Designing a minibinder against PapB

The binder covers a mostly helical surface of PapB, the P pili regulatory protein of Enterobacterales, where aromatic and aliphatic side chains lie alongside a few charged ones. All structures and binding effects described here are computed, not measured.

Target sequence: MLIPGKVPEDFFWALIELSPLRSEKVIRALRDFLVLGYTRKEACEKYGVSYGYFSVALKRTRHVNNIIYQLMHSYISESSCKDRERNKSDTC

Starting binder, 63 residues: SSLSKKEKFIEFARELKRLFKERAPGASPERARRIRRAARAILLAFARELGGSEEEVEEILAQ

Here is the predicted structure of the unmutated complex.
Amino acid sequence: MLIPGKVPEDFFWALIELSPLRSEKVIRALRDFLVLGYTRKEACEKYGVSYGYFSVALKRTRHVNNIIYQLMHSYISESSCKDRERNKSDTC
Amino acid sequence: SSLSKKEKFIEFARELKRLFKERAPGASPERARRIRRAARAILLAFARELGGSEEEVEEILAQ
Repeated sequence: MLIPGKVPEDFFWALIELSPLRSEKVIRALRDFLVLGYTRKEACEKYGVSYGYFSVALKRTRHVNNIIYQLMHSYISESSCKDRERNKSDTC
Repeated sequence: SSLSKKEKFIEFARELKRLFKERAPGASPERARRIRRAARAILLAFARELGGSEEEVEEILAQ
């Protein structure tokens, strides 16, 4: 989970490199938010990024993080490939 | 379940390299360097939890 202000800087840049994000402005705003702990409002206003665009960019960054953690768990856990019933009932 | 913790880390590292290559096909030399740095950062972040060493990370990335 990417907690604002708690993301290590090198890890942040790794997520960006794996992401489709290419806008320097939104990437800098994401860094201020995730690495430095500025608020969403502060980061967006500083770089002139709309809140909607920031929200999409943040969602994409979190998705990349989730893929990395899923990949790690699949190689660490011996039972990771075993269960595919998580959406069986679509409980939401 | 026959794989050691270290062997599982190596498999994770190999798959991570493949994931990076899939996300940046035809990358410029400059982007390829950034991708390699990014892979290193991820592997080092998990090395302590996965039983890997910094030396092993560098060996994997040098391939």

At the start, the binder's first helix lies against target Leu18, Leu71, Met72, Tyr75 and Ile76. Its second helix runs from target Glu17 past Ala14 and Phe11 to Ile68, Tyr69, Met72 and Ile76. Each step is made from, and compared with, the baseline, meaning the best design so far.

1. Is the predicted effect of Ala45→Met with Phe46→Met on affinity positive, negative, or null? Negative, so the baseline stays. In the second helix, Ala45 only grazes target Phe11, while Phe46 rests against target Ile68, Tyr69 and Met72. The variant cannot be placed reliably. Losing the ring may be the cost, but the two substitutions are not separated.

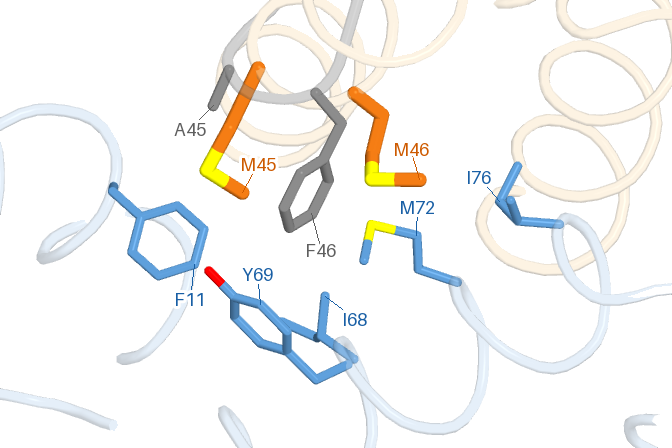
Phe46→Met and Ala45→Met, overlaid on the earlier pose near target Phe11, Ile68, Tyr69 and Met72, with old side chains gray, new ones orange and target residues blue. The close-ups each come from a single predicted structure, whose polar contacts are dashed; the discussion ignores those that don't recur across predictions.

2. Briefly, what do Leu19→Met and Ile42→Leu do to modelled binding? They improve it greatly, and both are kept. In the first helix, Leu19 has no lasting contact, whereas Met19 reaches target Leu18. Leu42 holds target Phe11 and Ala14 but gives up Ile68, and binder Arg23 and Arg34 gain contacts with target Glu17. Methionine's flexible reach may help, though either substitution could be responsible.

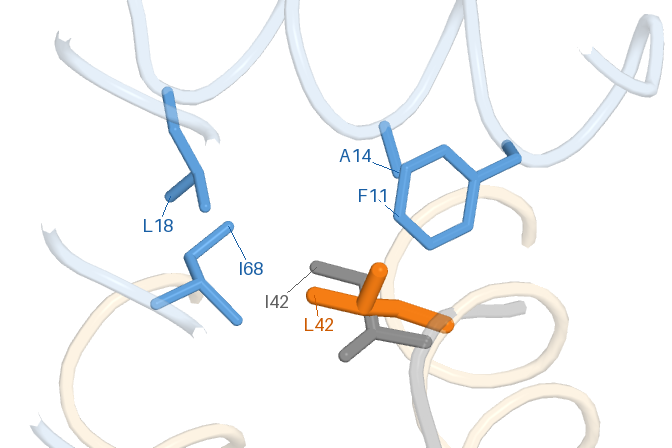
Ile42→Leu beside target Phe11, Ala14, Leu18 and Ile68.

3. What's the predicted binding outcome of Met19→Arg? A large reduction, so Met19 stays. Methionine lies against target Leu18, and the arginine variant has no dependable modelled position. A charged group is probably unwelcome on this nonpolar patch.

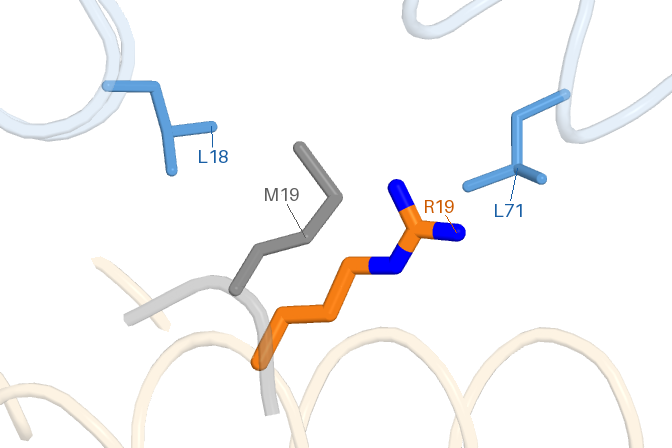
Met19→Arg near target Leu18 and Leu71.

4. Does Ala45→Phe raise computed affinity, lower it, or leave it alone? It raises it greatly and joins the baseline. Alanine hardly reaches target Phe11, but phenylalanine packs against it. The added nonpolar contact plausibly outweighs the packing lost between binder Arg34 and target Glu17.

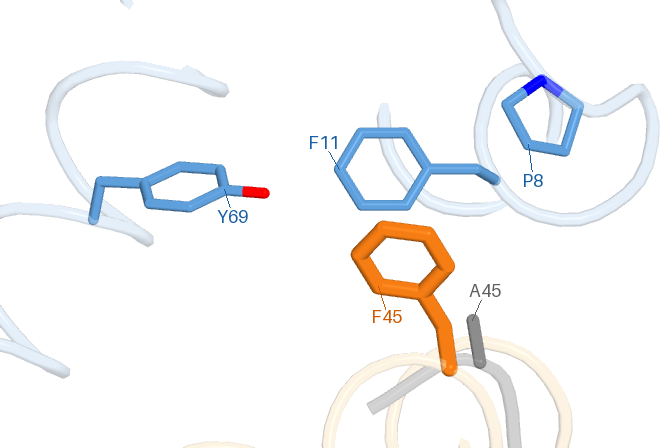
Ala45→Phe beside target Pro8, Phe11 and Tyr69.

5. In short, how do Glu11→Leu and Ile35→Leu affect predicted binding? They improve it, and both carry forward. Binder position 11 lies on target Tyr75 before and after, and leucine may suit that ring better than a carboxylate does. Position 35 still just brushes target Glu17. Binder Arg31 gains a hydrogen bond to the Glu17 backbone and Arg34 regains its packing there, while Arg23 loses bonds to the backbone of target Glu17 and Ser19. Neither substitution can be credited alone.

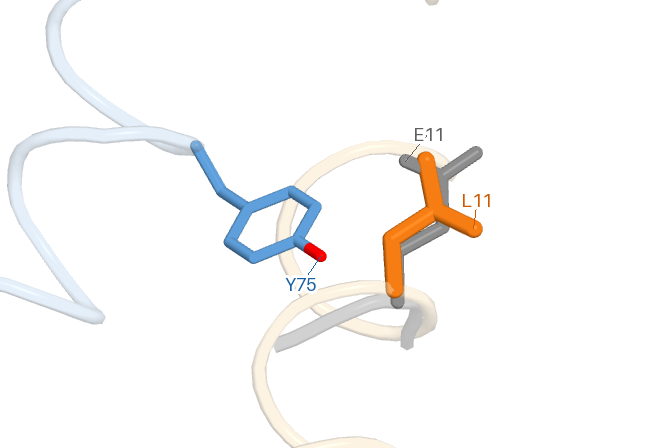
Glu11→Leu beside target Tyr75.

6. What comes of Ala38→Gly with Glu49→Gln for expected binding? No meaningful shift, and neither is kept. Ala38 sits against target Ala14 and Glu17, whereas glycine only skims Ala14. Gln49 loses glutamate's faint contact with target Tyr69, and binder Phe46 leaves target Phe11. The contacts do not explain why these losses are tolerated.

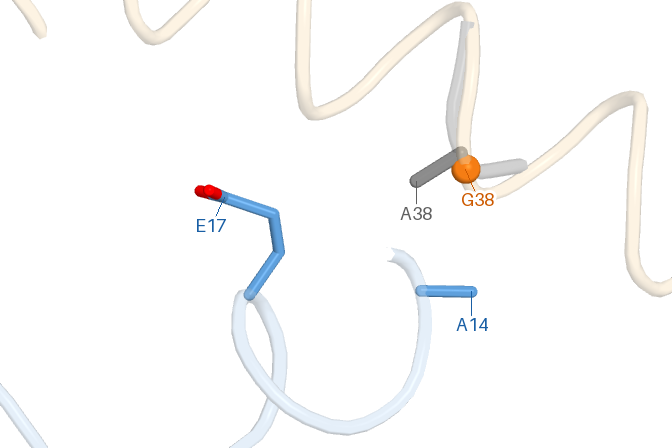
Ala38→Gly beside target Ala14 and Glu17.

7. Is the modelled effect of Phe46→Leu on affinity positive, negative, or null? Strongly negative, so Phe46 stays. Its ring spans target Phe11, Ile68, Tyr69 and Met72, and with leucine no trustworthy complex emerges. Together with step 1, this suggests that the site needs a broad aromatic side chain, beyond simple hydrophobicity.

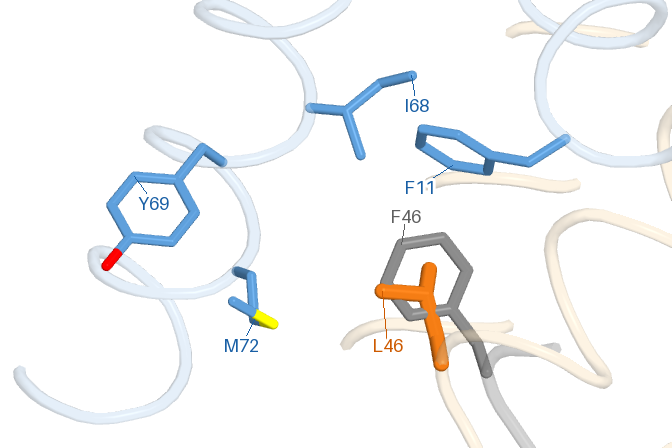
Phe46→Leu among target Phe11, Ile68, Tyr69 and Met72.

8. Briefly, what does Phe45→Val do to predicted binding? It impairs it and is dropped. Valine still meets target Phe11, but neighbouring binder Phe46 no longer does. Like the original alanine, valine is probably too small to fill this space.

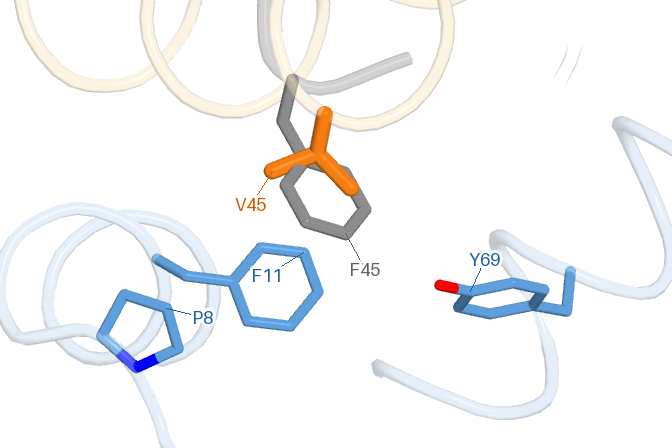
Phe45→Val beside target Pro8, Phe11 and Tyr69.

9. What's the computed binding outcome of Phe12→Lys with Phe45→His? A reduction, leaving the baseline unchanged. In the first helix, Phe12 covers target Leu71, Met72, Tyr75 and Ile76. Lysine retains Met72 and Ile76 and hydrogen-bonds to the backbone of target Met72 and Ser74. His45 keeps target Phe11 and adds a hydrogen bond to Tyr69. Binder Leu16 gains contacts, but Leu11 and Glu15 lose target Tyr75, and Leu50 loses Ile76. The new bonds apparently do not repay the lost packing.

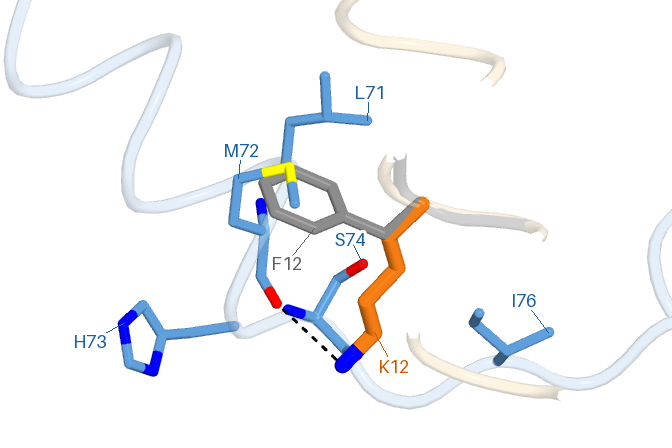
Phe12→Lys near target Leu71, Met72, Ser74 and Ile76, with the old binder overlaid on the new pose.

10. Do Phe9→His and Arg34→Leu move predicted affinity up, down, or nowhere? Far down, and both are discarded. Binder position 9 grazes target Ile76 either way. Arg34 lies along target Glu17 and forms a salt bridge with it, while uncharged leucine scarcely reaches it. The lost bridge is the likelier cause, although it is not tested alone.

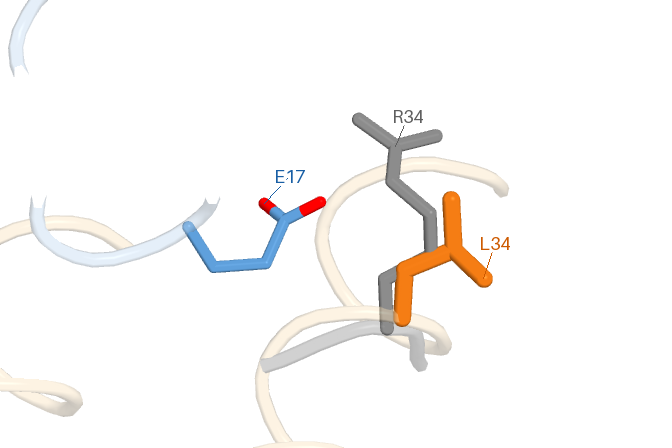
Arg34→Leu beside target Glu17.

11. How does modelled binding fare with Lys8→Gln and Phe12→Arg? Worse, so the baseline holds. Gln8 loses lysine's marginal contact with target Glu78. Arg12 keeps target Met72 and Ile76 and bonds to the Ser74 backbone, but gives up Leu71 and Tyr75. Binder Phe9 and Leu16 gain contacts as Glu15 and Leu50 lose some. The resemblance to step 9 points toward the missing ring.

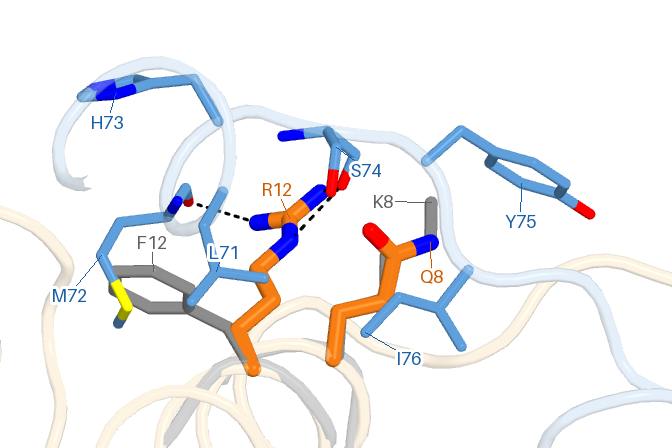
Phe12→Arg and Lys8→Gln near target Leu71 through Ile76, with the old binder overlaid on the new pose.

12. What's the expected result for binding of Phe12→Lys with Glu15→Ala? A reduction, and neither is adopted. Lys12 again trades target Leu71 and Tyr75 for backbone hydrogen bonds. Glu15 touches both of those target residues, but alanine reaches only Leu71, and binder Leu11 shifts from Tyr75 to Ile76. Uncovering Tyr75 may be the cost, with both substitutions possibly contributing.

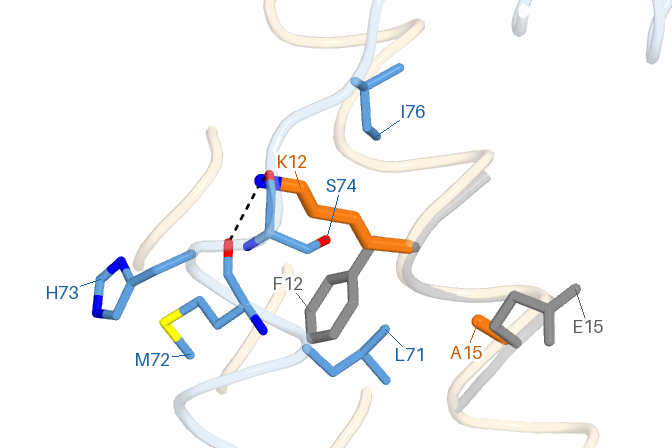
Phe12→Lys and Glu15→Ala near target Leu71, Met72, Ser74 and Ile76, with the old binder overlaid on the new pose.

13. Is the predicted effect of Phe12→Tyr on affinity positive, negative, or null? Strongly negative, so Phe12 remains. Tyrosine keeps target Met72 and Ile76 but loses Leu71 and Tyr75, as lysine and arginine do. A ring alone seems insufficient: this site probably disfavors a polar tip, even a single hydroxyl.

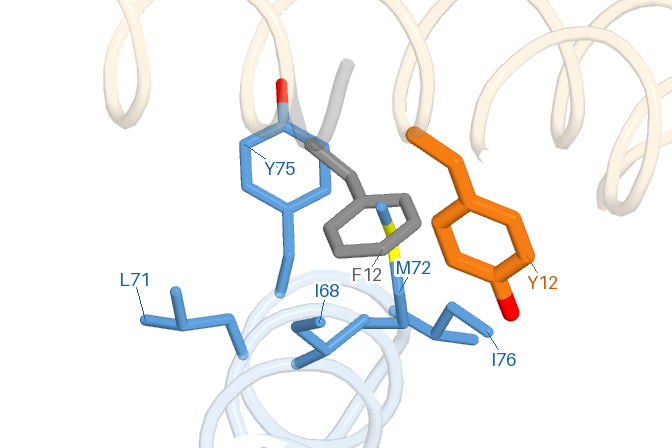
Phe12→Tyr among target Ile68, Leu71, Met72, Tyr75 and Ile76.

14. Briefly, what do Glu15→Trp and Phe20→Leu do to computed binding? They impair it severely and are not kept. In the baseline, Glu15 rests on target Leu71 and Tyr75, and Phe20 on target Leu18. The variant's placement is too uncertain to give contacts. Tryptophan may crowd its site, leucine may underfill its own, or both.

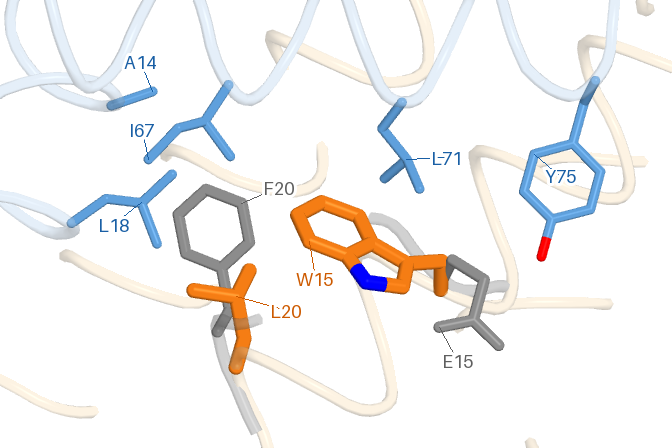
Glu15→Trp and Phe20→Leu, overlaid on the earlier pose near target Ala14, Leu18, Leu71 and Tyr75.

15. What's the predicted binding outcome of Arg23→Lys? No appreciable change, so Arg23 stays. Both side chains lie against target Leu18 and hydrogen-bond to its backbone. A long chain ending in a positively charged donor appears to be enough.

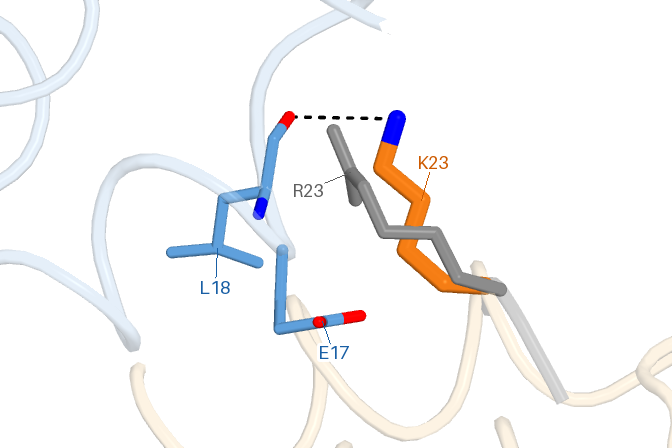
Arg23→Lys beside target Glu17 and Leu18.

16. Does Phe20→Leu by itself raise modelled affinity, lower it, or leave it alone? It lowers it greatly, and the baseline stands. Leucine still touches target Leu18. Binder Leu35 gains packing on target Glu17, while Arg31 loses its hydrogen bond to that residue's backbone. These modest changes hardly explain so large a loss, though the ring may help position the binder's helices.

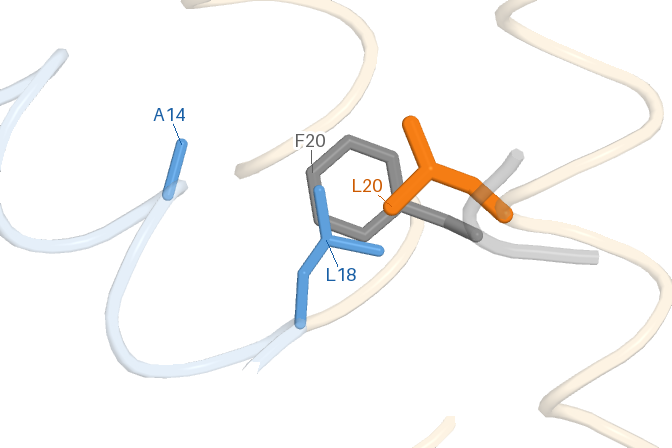
Phe20→Leu beside target Ala14 and Leu18.

The best design is the one from step 5, predicted to bind far better than the start. It carries Glu11→Leu, Leu19→Met, Ile35→Leu, Ile42→Leu and Ala45→Phe, and its interface is modelled with confidence.

Final sequence: SSLSKKEKFILFARELKRMFKERAPGASPERARRLRRAARALLLFFARELGGSEEEVEEILAQ

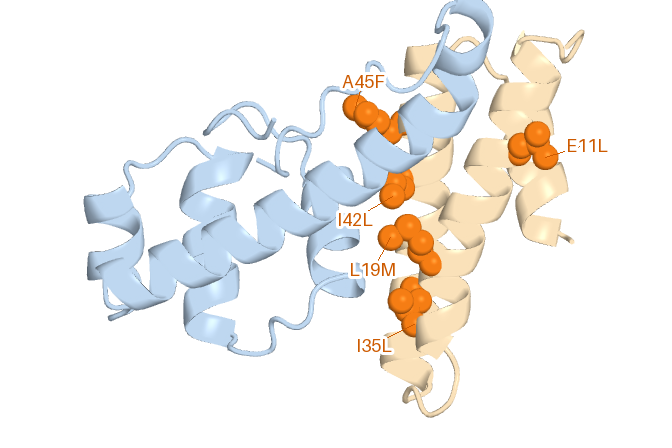
The final complex, with the target pale blue, the binder pale orange and side chains that differ from the start as orange spheres.

What does this target want from a binder? The predictions favor broad nonpolar coverage by four binder phenylalanines: Phe12 on target Leu71, Met72, Tyr75 and Ile76; Phe20 on Leu18; Phe45 on Phe11; and Phe46 across Phe11, Ile68, Tyr69 and Met72. They also favor binder Met19 with Leu42, and Leu11 with Leu35, although these gains are seen only in pairs.

At the polar edge, the models favor positive side chains, with binder Arg31 and Arg34 forming salt bridges to target Glu17, and arginine or lysine at position 23 bonding to the target Leu18 backbone. They argue against polar or charged groups at binder position 12, arginine at 19, smaller aliphatic side chains at 20, 45 and 46, and probably the removal of Arg34. In these predictions, new hydrogen bonds do not make up for lost hydrophobic packing.